# Substitutions in a nanobody directed at a DUF1203 domain-containing protein

The target is a DUF1203 domain-containing protein from uncultured Litoreibacter sp.

Target sequence: MTFQIHGLPAKAFEPLFDLSDAELAKRQITRCNADADQGYPCRITLSEAAKGDALLLLNFEHLPFATSYRASHAIYVSEGAQDRAIKPGEIPQSLKFRPLSLRAFKADGYMNDADLADQDTVSEKLTEMLSDPSVAFVHIHNAKHGCYAALATRSGEFETAWRGQDPHGLAQS

Starting nanobody (the binder, numbered sequentially): EVQLVESGGGLVQAGGSLRLSCVASGIGANLYNAAWYRQPPGNERDWVATIYYGLAFYADSVKGRFTVSRDNAKNTLYLQMNSLEPEDTATYYCWDSSNRIWGQGTLVTVSS

The predicted pose of the binder on its target:
Amino acid sequence: MTFQIHGLPAKAFEPLFDLSDAELAKRQITRCNADADQGYPCRITLSEAAKGDALLLLNFEHLPFATSYRASHAIYVSEGAQDRAIKPGEIPQSLKFRPLSLRAFKADGYMNDADLADQDTVSEKLTEMLSDPSVAFVHIHNAKHGCYAALATRSGEFETAWRGQDPHGLAQS
Amino acid sequence: EVQLVESGGGLVQAGGSLRLSCVASGIGANLYNAAWYRQPPGNERDWVATIYYGLAFYADSVKGRFTVSRDNAKNTLYLQMNSLEPEDTATYYCWDSSNRIWGQGTLVTVSS
């Protein structure tokens, strides 16, 4: 079994790149420029923005399911970012050299397992978590600041998921 | 202003197929976190399927018969419905998690 890590799709954020600072502010989004070559990991490309690059800072609901684990956090996305193809087993640059928190979820949005990792252990721990068939996906967070970093799945697995429960909780009686 | 428009509903015989579409428009409407629900005549709204960044989740009653998918280029969510049964008769609604909005619905009628 091989894991694969995914950045956020660029198309989800592209409409924001055309907004004025005033329009962004109405949405609680701030445009800023990186003041260093580190500290600005883009969630689309999963790489660090270069000094001088424009980014958007926004609240992103990375786990929107109607469970106790519903969660959001501030993230950066680089203005003009494009999707990046991340190969099976590849650890993207923005996840290296920093402590990571791994959070394994079942398809119903409840946490199955959690662990800490770094560049030397993350591959083994993702493989172990994703070998459990009850795990639908793993969220990777930066352990220090707690922010969402990336999604990990079994390689080639986007179409099969758990069923039987409404993840958004909108079925009514 | 964000809008979702469903289409593709209609009358079909049992055993037949239909493909529903949900087109999103407006800033922030992207359907990467989105779902299909249905409301049978005289009954409560039921969950059908959910998409979460390429992962797909299905109600037990439709698993193996229905497929949810998203077309990035068209900003469109699909529901492919195969092996339709009279019990699938309902108004089908698209829901976008990012904006917490519903479409107006599209009626599917499956005749025996």

All structures and outcomes here are computed predictions, and real binding may differ.

## 1. Y52D, Y53H, F57Y

Three CDR2 aromatics change. Binder Y52 hydrogen-bonds to target H139 and the H62 backbone and lies against P64, F65 and F137. Binder Y53 contacts target L8, P9 and F60, while binder F57 contacts target F65, A107 and F137.

By the model, the mutant is far less likely to bind than the starting design, which remains the current lead. It cannot be placed reliably on the target. Burying aspartate among nonpolar residues is probably costly, although no substitution is isolated.

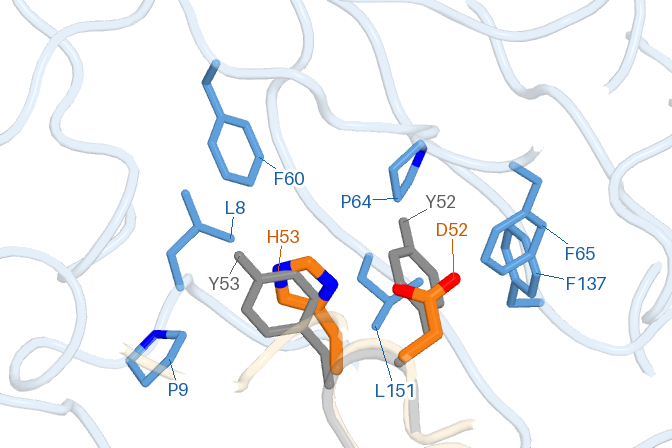
Y52D and Y53H laid onto the earlier pose near target L8, F60, P64 and F137, with old side chains gray, new ones orange and target residues blue. Here and below, any dashes link polar atoms that lie close in one sampled model; the description keeps to bonds found in a majority of the models.

## 2. T50H, Y53W, L55R

In CDR2, T50 touches target P167 and H168, Y53 touches target L8, P9 and F60, and L55 rests against target F137, T153 and F158.

This mutant is far inferior by the score, and its pose is uncertain. All three side chains grow, and arginine brings charge to a largely nonpolar patch, so crowding and charge burial may both contribute.

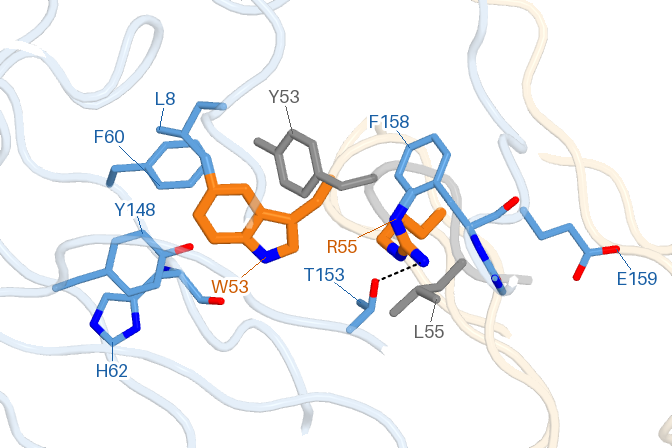
Y53W and L55R near target L8, F60, T153 and F158.

## 3. L55M, F57Y, R100K

Binder L55 and F57 both contact target F137. In CDR3, R100 forms a salt bridge with target E61, close to the positive target R70.

The model makes binding far less likely. Binder M55 retains only target F158, binder Y57 trades target F65 for A136, and binder K100 only grazes target E61. Poorer nonpolar packing and the lost salt bridge could each be responsible.

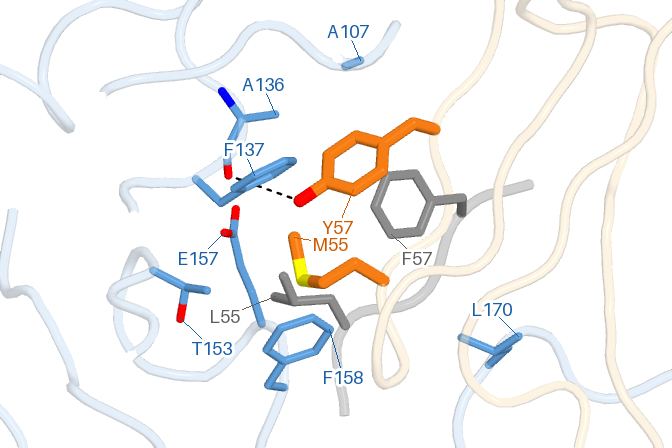
F57Y and L55M near target A107, A136, F137 and F158.

## 4. F57W, Y58F, S97N

Binder F57 contacts target F65, A107 and F137. Its neighbor Y58 brushes target W162, and S97 in CDR3 brushes target E61, P64 and H168.

The result is far inferior by the score. Binder W57 keeps the old partners and adds target A136, F58 has no consistent partner, and N97 stays marginal. These contacts do not explain so large a loss.

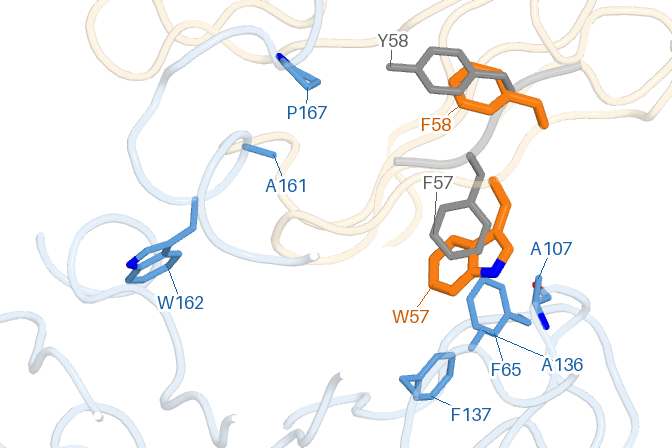
F57W and Y58F near target F65, A107, F137 and W162.

## 5. Y52W

Binder Y52, whose ring lies against target P64, F65 and F137, is replaced alone.

By the model, this mutant is far less likely to bind, and no dependable pose emerges. The larger indole probably fits poorly and cannot reproduce the tyrosine's hydrogen bonds to target H62 and H139.

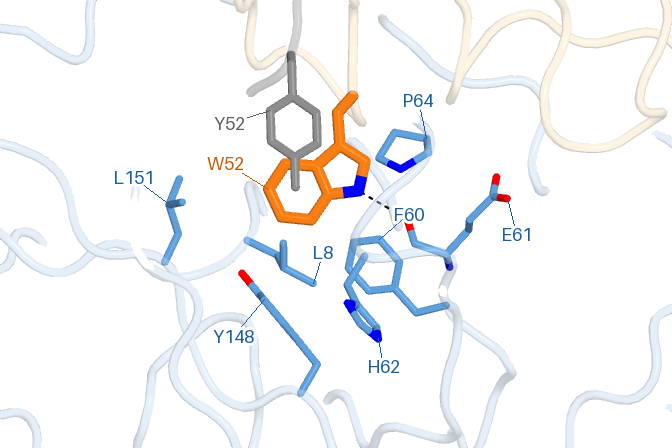
Y52W near target F60, H62, P64 and L151.

## 6. T50S, Y53F, F57Y

These conservative CDR2 substitutions remove a methyl beside target P167 and H168, remove a hydroxyl beside target L8, P9 and F60, and add a hydroxyl beside target F65, A107 and F137.

By the score, the combination is far inferior. The binder shifts, with S50 meeting target F65, F53 keeping its partners, and Y57 exchanging target F65 for A136. A hydroxyl may be unwelcome at position 57, but the accompanying substitutions prevent a firm assignment.

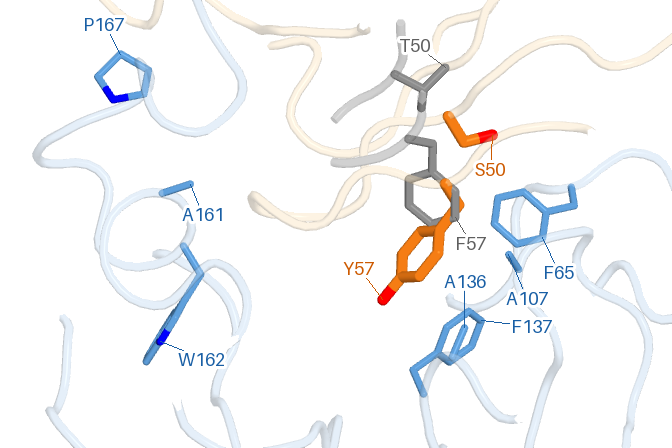
F57Y and T50S near target F65, A107, F137 and P167.

## 7. L55W, S97A, R100S

Binder L55 sits against target F137, T153 and F158. In CDR3, S97 makes only glancing contacts and R100 pairs with target E61.

Binding becomes far less likely by the model, and the placement is unreliable. Tryptophan may overfill the leucine site, while serine cannot supply the salt bridge.

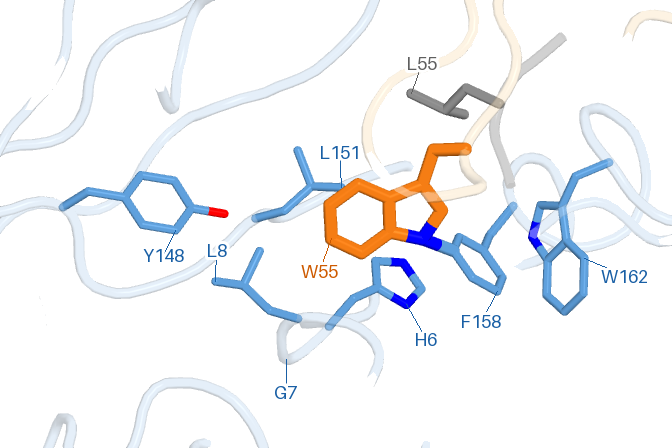
L55W near target L8, L151, F158 and W162.

## 8. I27T, Y52F, A59L

In CDR1, I27 touches target P15 and L19. In CDR2, Y52 hydrogen-bonds to target H62 and H139, while A59 has no regular partner.

The mutant is far inferior by the score and lacks a trustworthy pose. Loss of the Y52 hydroxyl is a plausible cause, although the other substitutions may contribute.

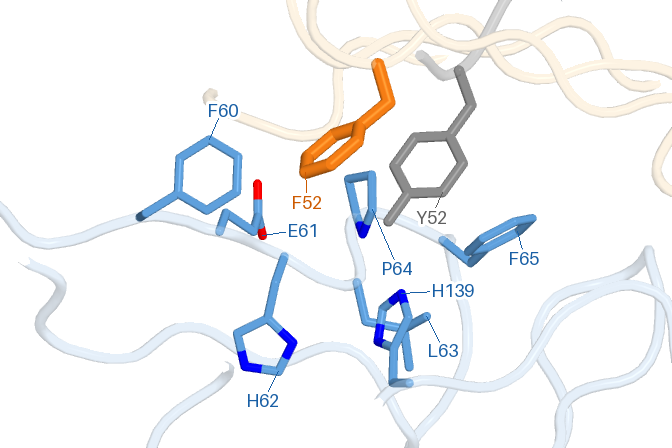
Y52F near target H62, P64, F65 and H139.

## 9. G28T

Binder G28 lies in CDR1 and makes no persistent contact with the target.

By the model, the mutant is more likely to bind, and it becomes the current lead. T28 also lacks a stable contact, but binder N33 gains a hydrogen bond to target H168, and binder Y53 loses target L8. Threonine restricts the backbone more than glycine does, so it may act indirectly by shaping CDR1.

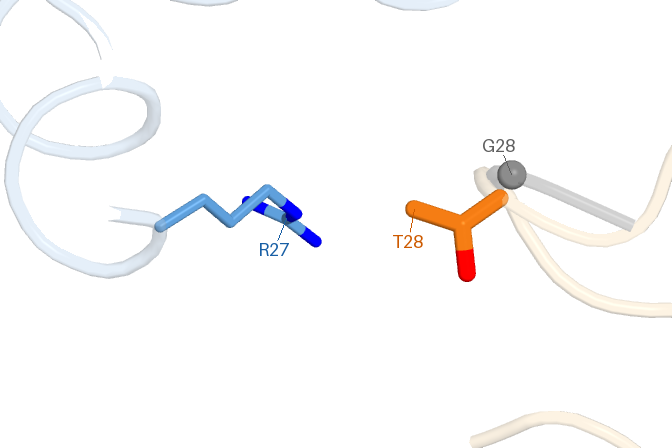
G28T shown with target R27.

## 10. N33T

In the current lead, CDR1 residue N33 hydrogen-bonds to target H168.

The mutant is about equal by the score and is not retained. Binder T33 contacts target P64, while binder Y53, F57 and N72 gain target L8, F137 and K11, respectively. This packing may offset the lost hydrogen bond.

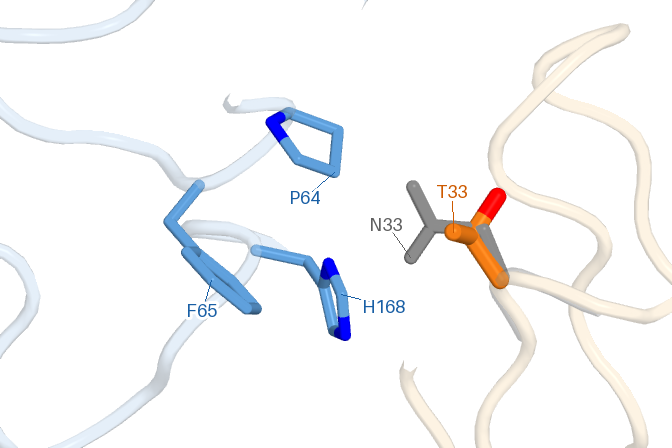
N33T near target P64, F65 and H168.

## 11. Y52H

Histidine replaces binder Y52, which links target H62 and H139 and rests against target P64, F65 and F137.

The model finds this mutant far less likely to bind. Binder H52 hydrogen-bonds to the target E61 backbone and keeps only target P64 of the former partners. Elsewhere, binder N30 gains a hydrogen bond, while binder N33 and R45 lose theirs. The shorter ring probably cannot span the site as tyrosine does.

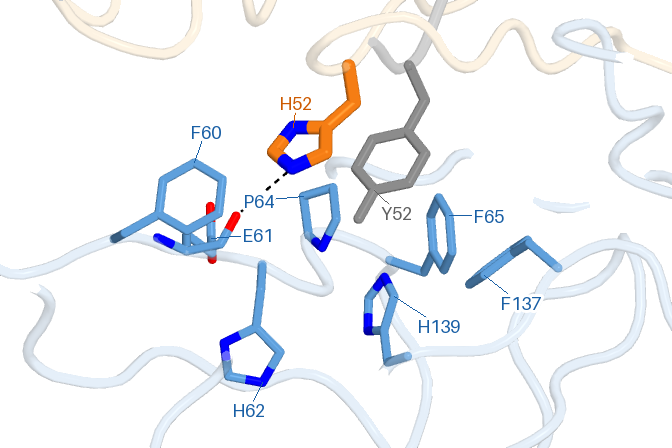
Y52H near target E61, H62, P64 and H139.

## 12. A29S, F57L, S97A

Binder A29 in CDR1 has no consistent partner. In the current lead, F57 contacts target A107, W162 and P167, and S97 grazes target E61, P64 and H168.

This mutant is superior by the score, and all three substitutions join G28T in the current lead. The pose changes, placing binder L57 against target F65, A107 and F137 and binder A97 against target P64, while S29 remains without a partner. Binder W47 gains target A107 and D108, binder T50 gains target F65, and binder I27 and N30 lose target P15, L19 and A12. The smaller, nonpolar leucine and alanine may permit closer seating, but no single substitution can be credited.

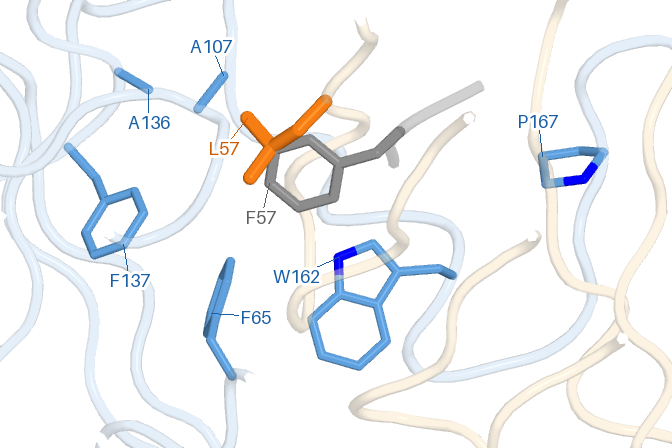
F57L near target F65, A107, F137 and W162.

## 13. G54Q, L57I, R100D

In CDR2, G54 shares a backbone hydrogen bond with target E159, and L57 contacts target F65, A107 and F137. Binder R100 pairs with target E61 and lies against target R70.

By the model, binding is far less likely. The binder moves, Q54 meets target P9 and W162 without the backbone bond, and binder I57 and D100 make only faint contacts. Lost glycine flexibility, altered side-chain branching and repulsion from target E61 are all possible causes.

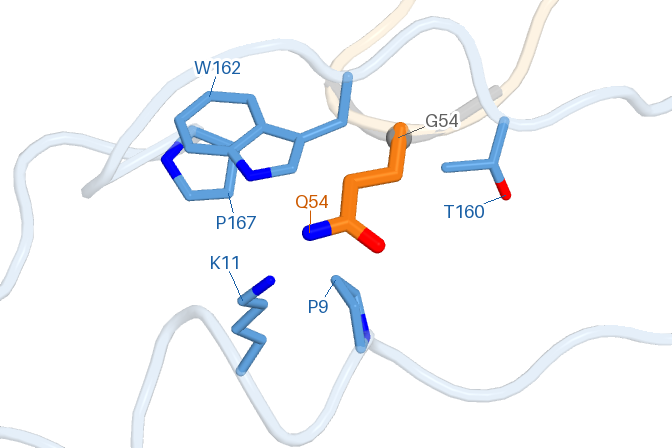
G54Q with the old binder laid onto the new pose, near target P9, T160 and W162.

## 14. N33T

This substitution recurs in the current lead, where binder N33 now touches target P64.

The score is essentially unchanged, and N33 stays. Binder T33 contacts target P64 and F65, and binder W95 gains target F65 and A66. Either small polar residue appears acceptable here, and the extra contacts bring no evident benefit.

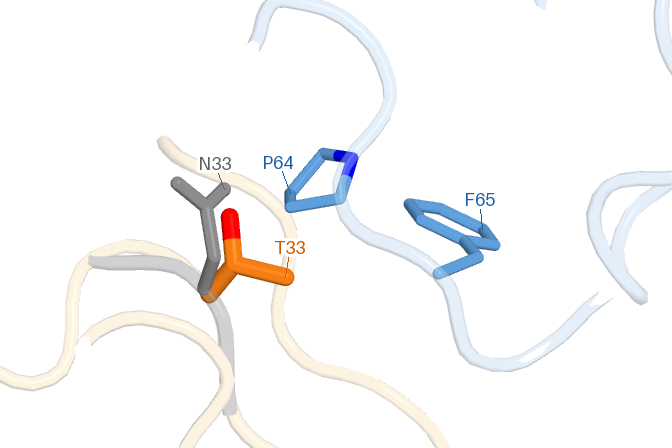
N33T near target P64 and F65.

## 15. S98L

Binder S98 in CDR3 has no lasting contact with the target.

The mutant is inferior by the score and is set aside. L98 also finds no stable partner, so contacts do not explain the decline. Leucine may simply add exposed nonpolar surface or disturb the loop.

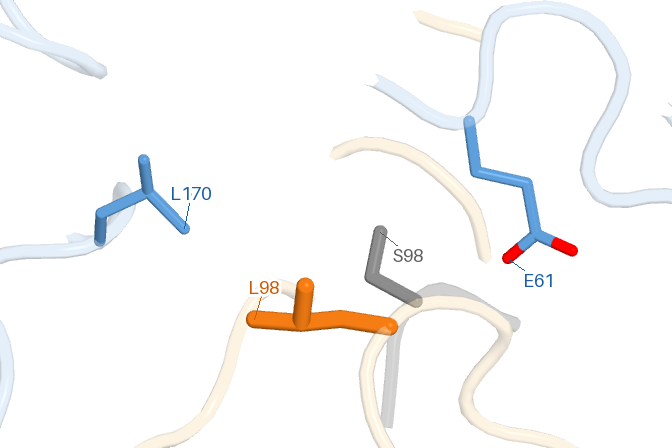
S98L shown with target E61 and L170.

## Final design and target preferences

The best design carries G28T, A29S, F57L and S97A. By the model, it is more likely to bind than the starting nanobody, and its interface is predicted with confidence.

Final sequence: EVQLVESGGGLVQAGGSLRLSCVASGITSNLYNAAWYRQPPGNERDWVATIYYGLALYADSVKGRFTVSRDNAKNTLYLQMNSLEPEDTATYYCWDASNRIWGQGTLVTVSS

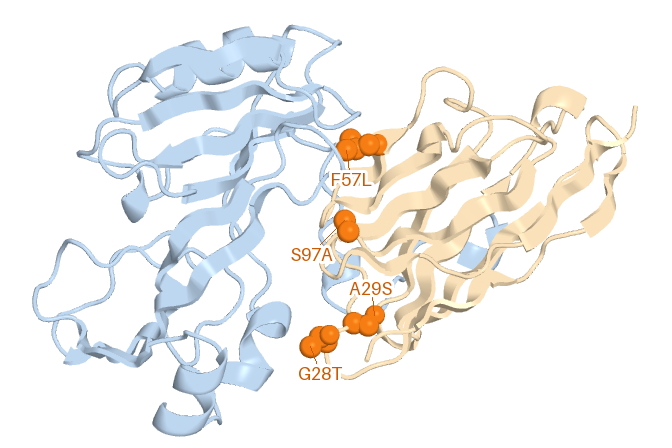
The final complex, with the target pale blue, the binder pale orange and side chains that differ from the start as orange spheres.

The predictions favor an interface centered on binder CDR2. The clearest preference is tyrosine at position 52, which combines hydrogen bonds to target H62 and H139 with packing against target P64, F65, F137 and L151. Tryptophan or histidine there is enough to make predicted binding far less likely.

The neighboring preferences rest on combined substitutions and are less certain. The model favors binder Y53 against target L8, P9, F158 and W162, glycine at 54 for the backbone bond to target E159, and leucines at 55 and 57 on the nonpolar surface around target F137. In CDR3 it favors a small alanine at 97 beside target P64 and arginine at 100 to reach target E61.

In CDR1, threonine is favored over glycine at 28, apparently indirectly, and position 33 accepts asparagine or threonine. The predictions argue against adding bulk or charge to the CDR2 core, giving up the salt bridge, or placing leucine at 98.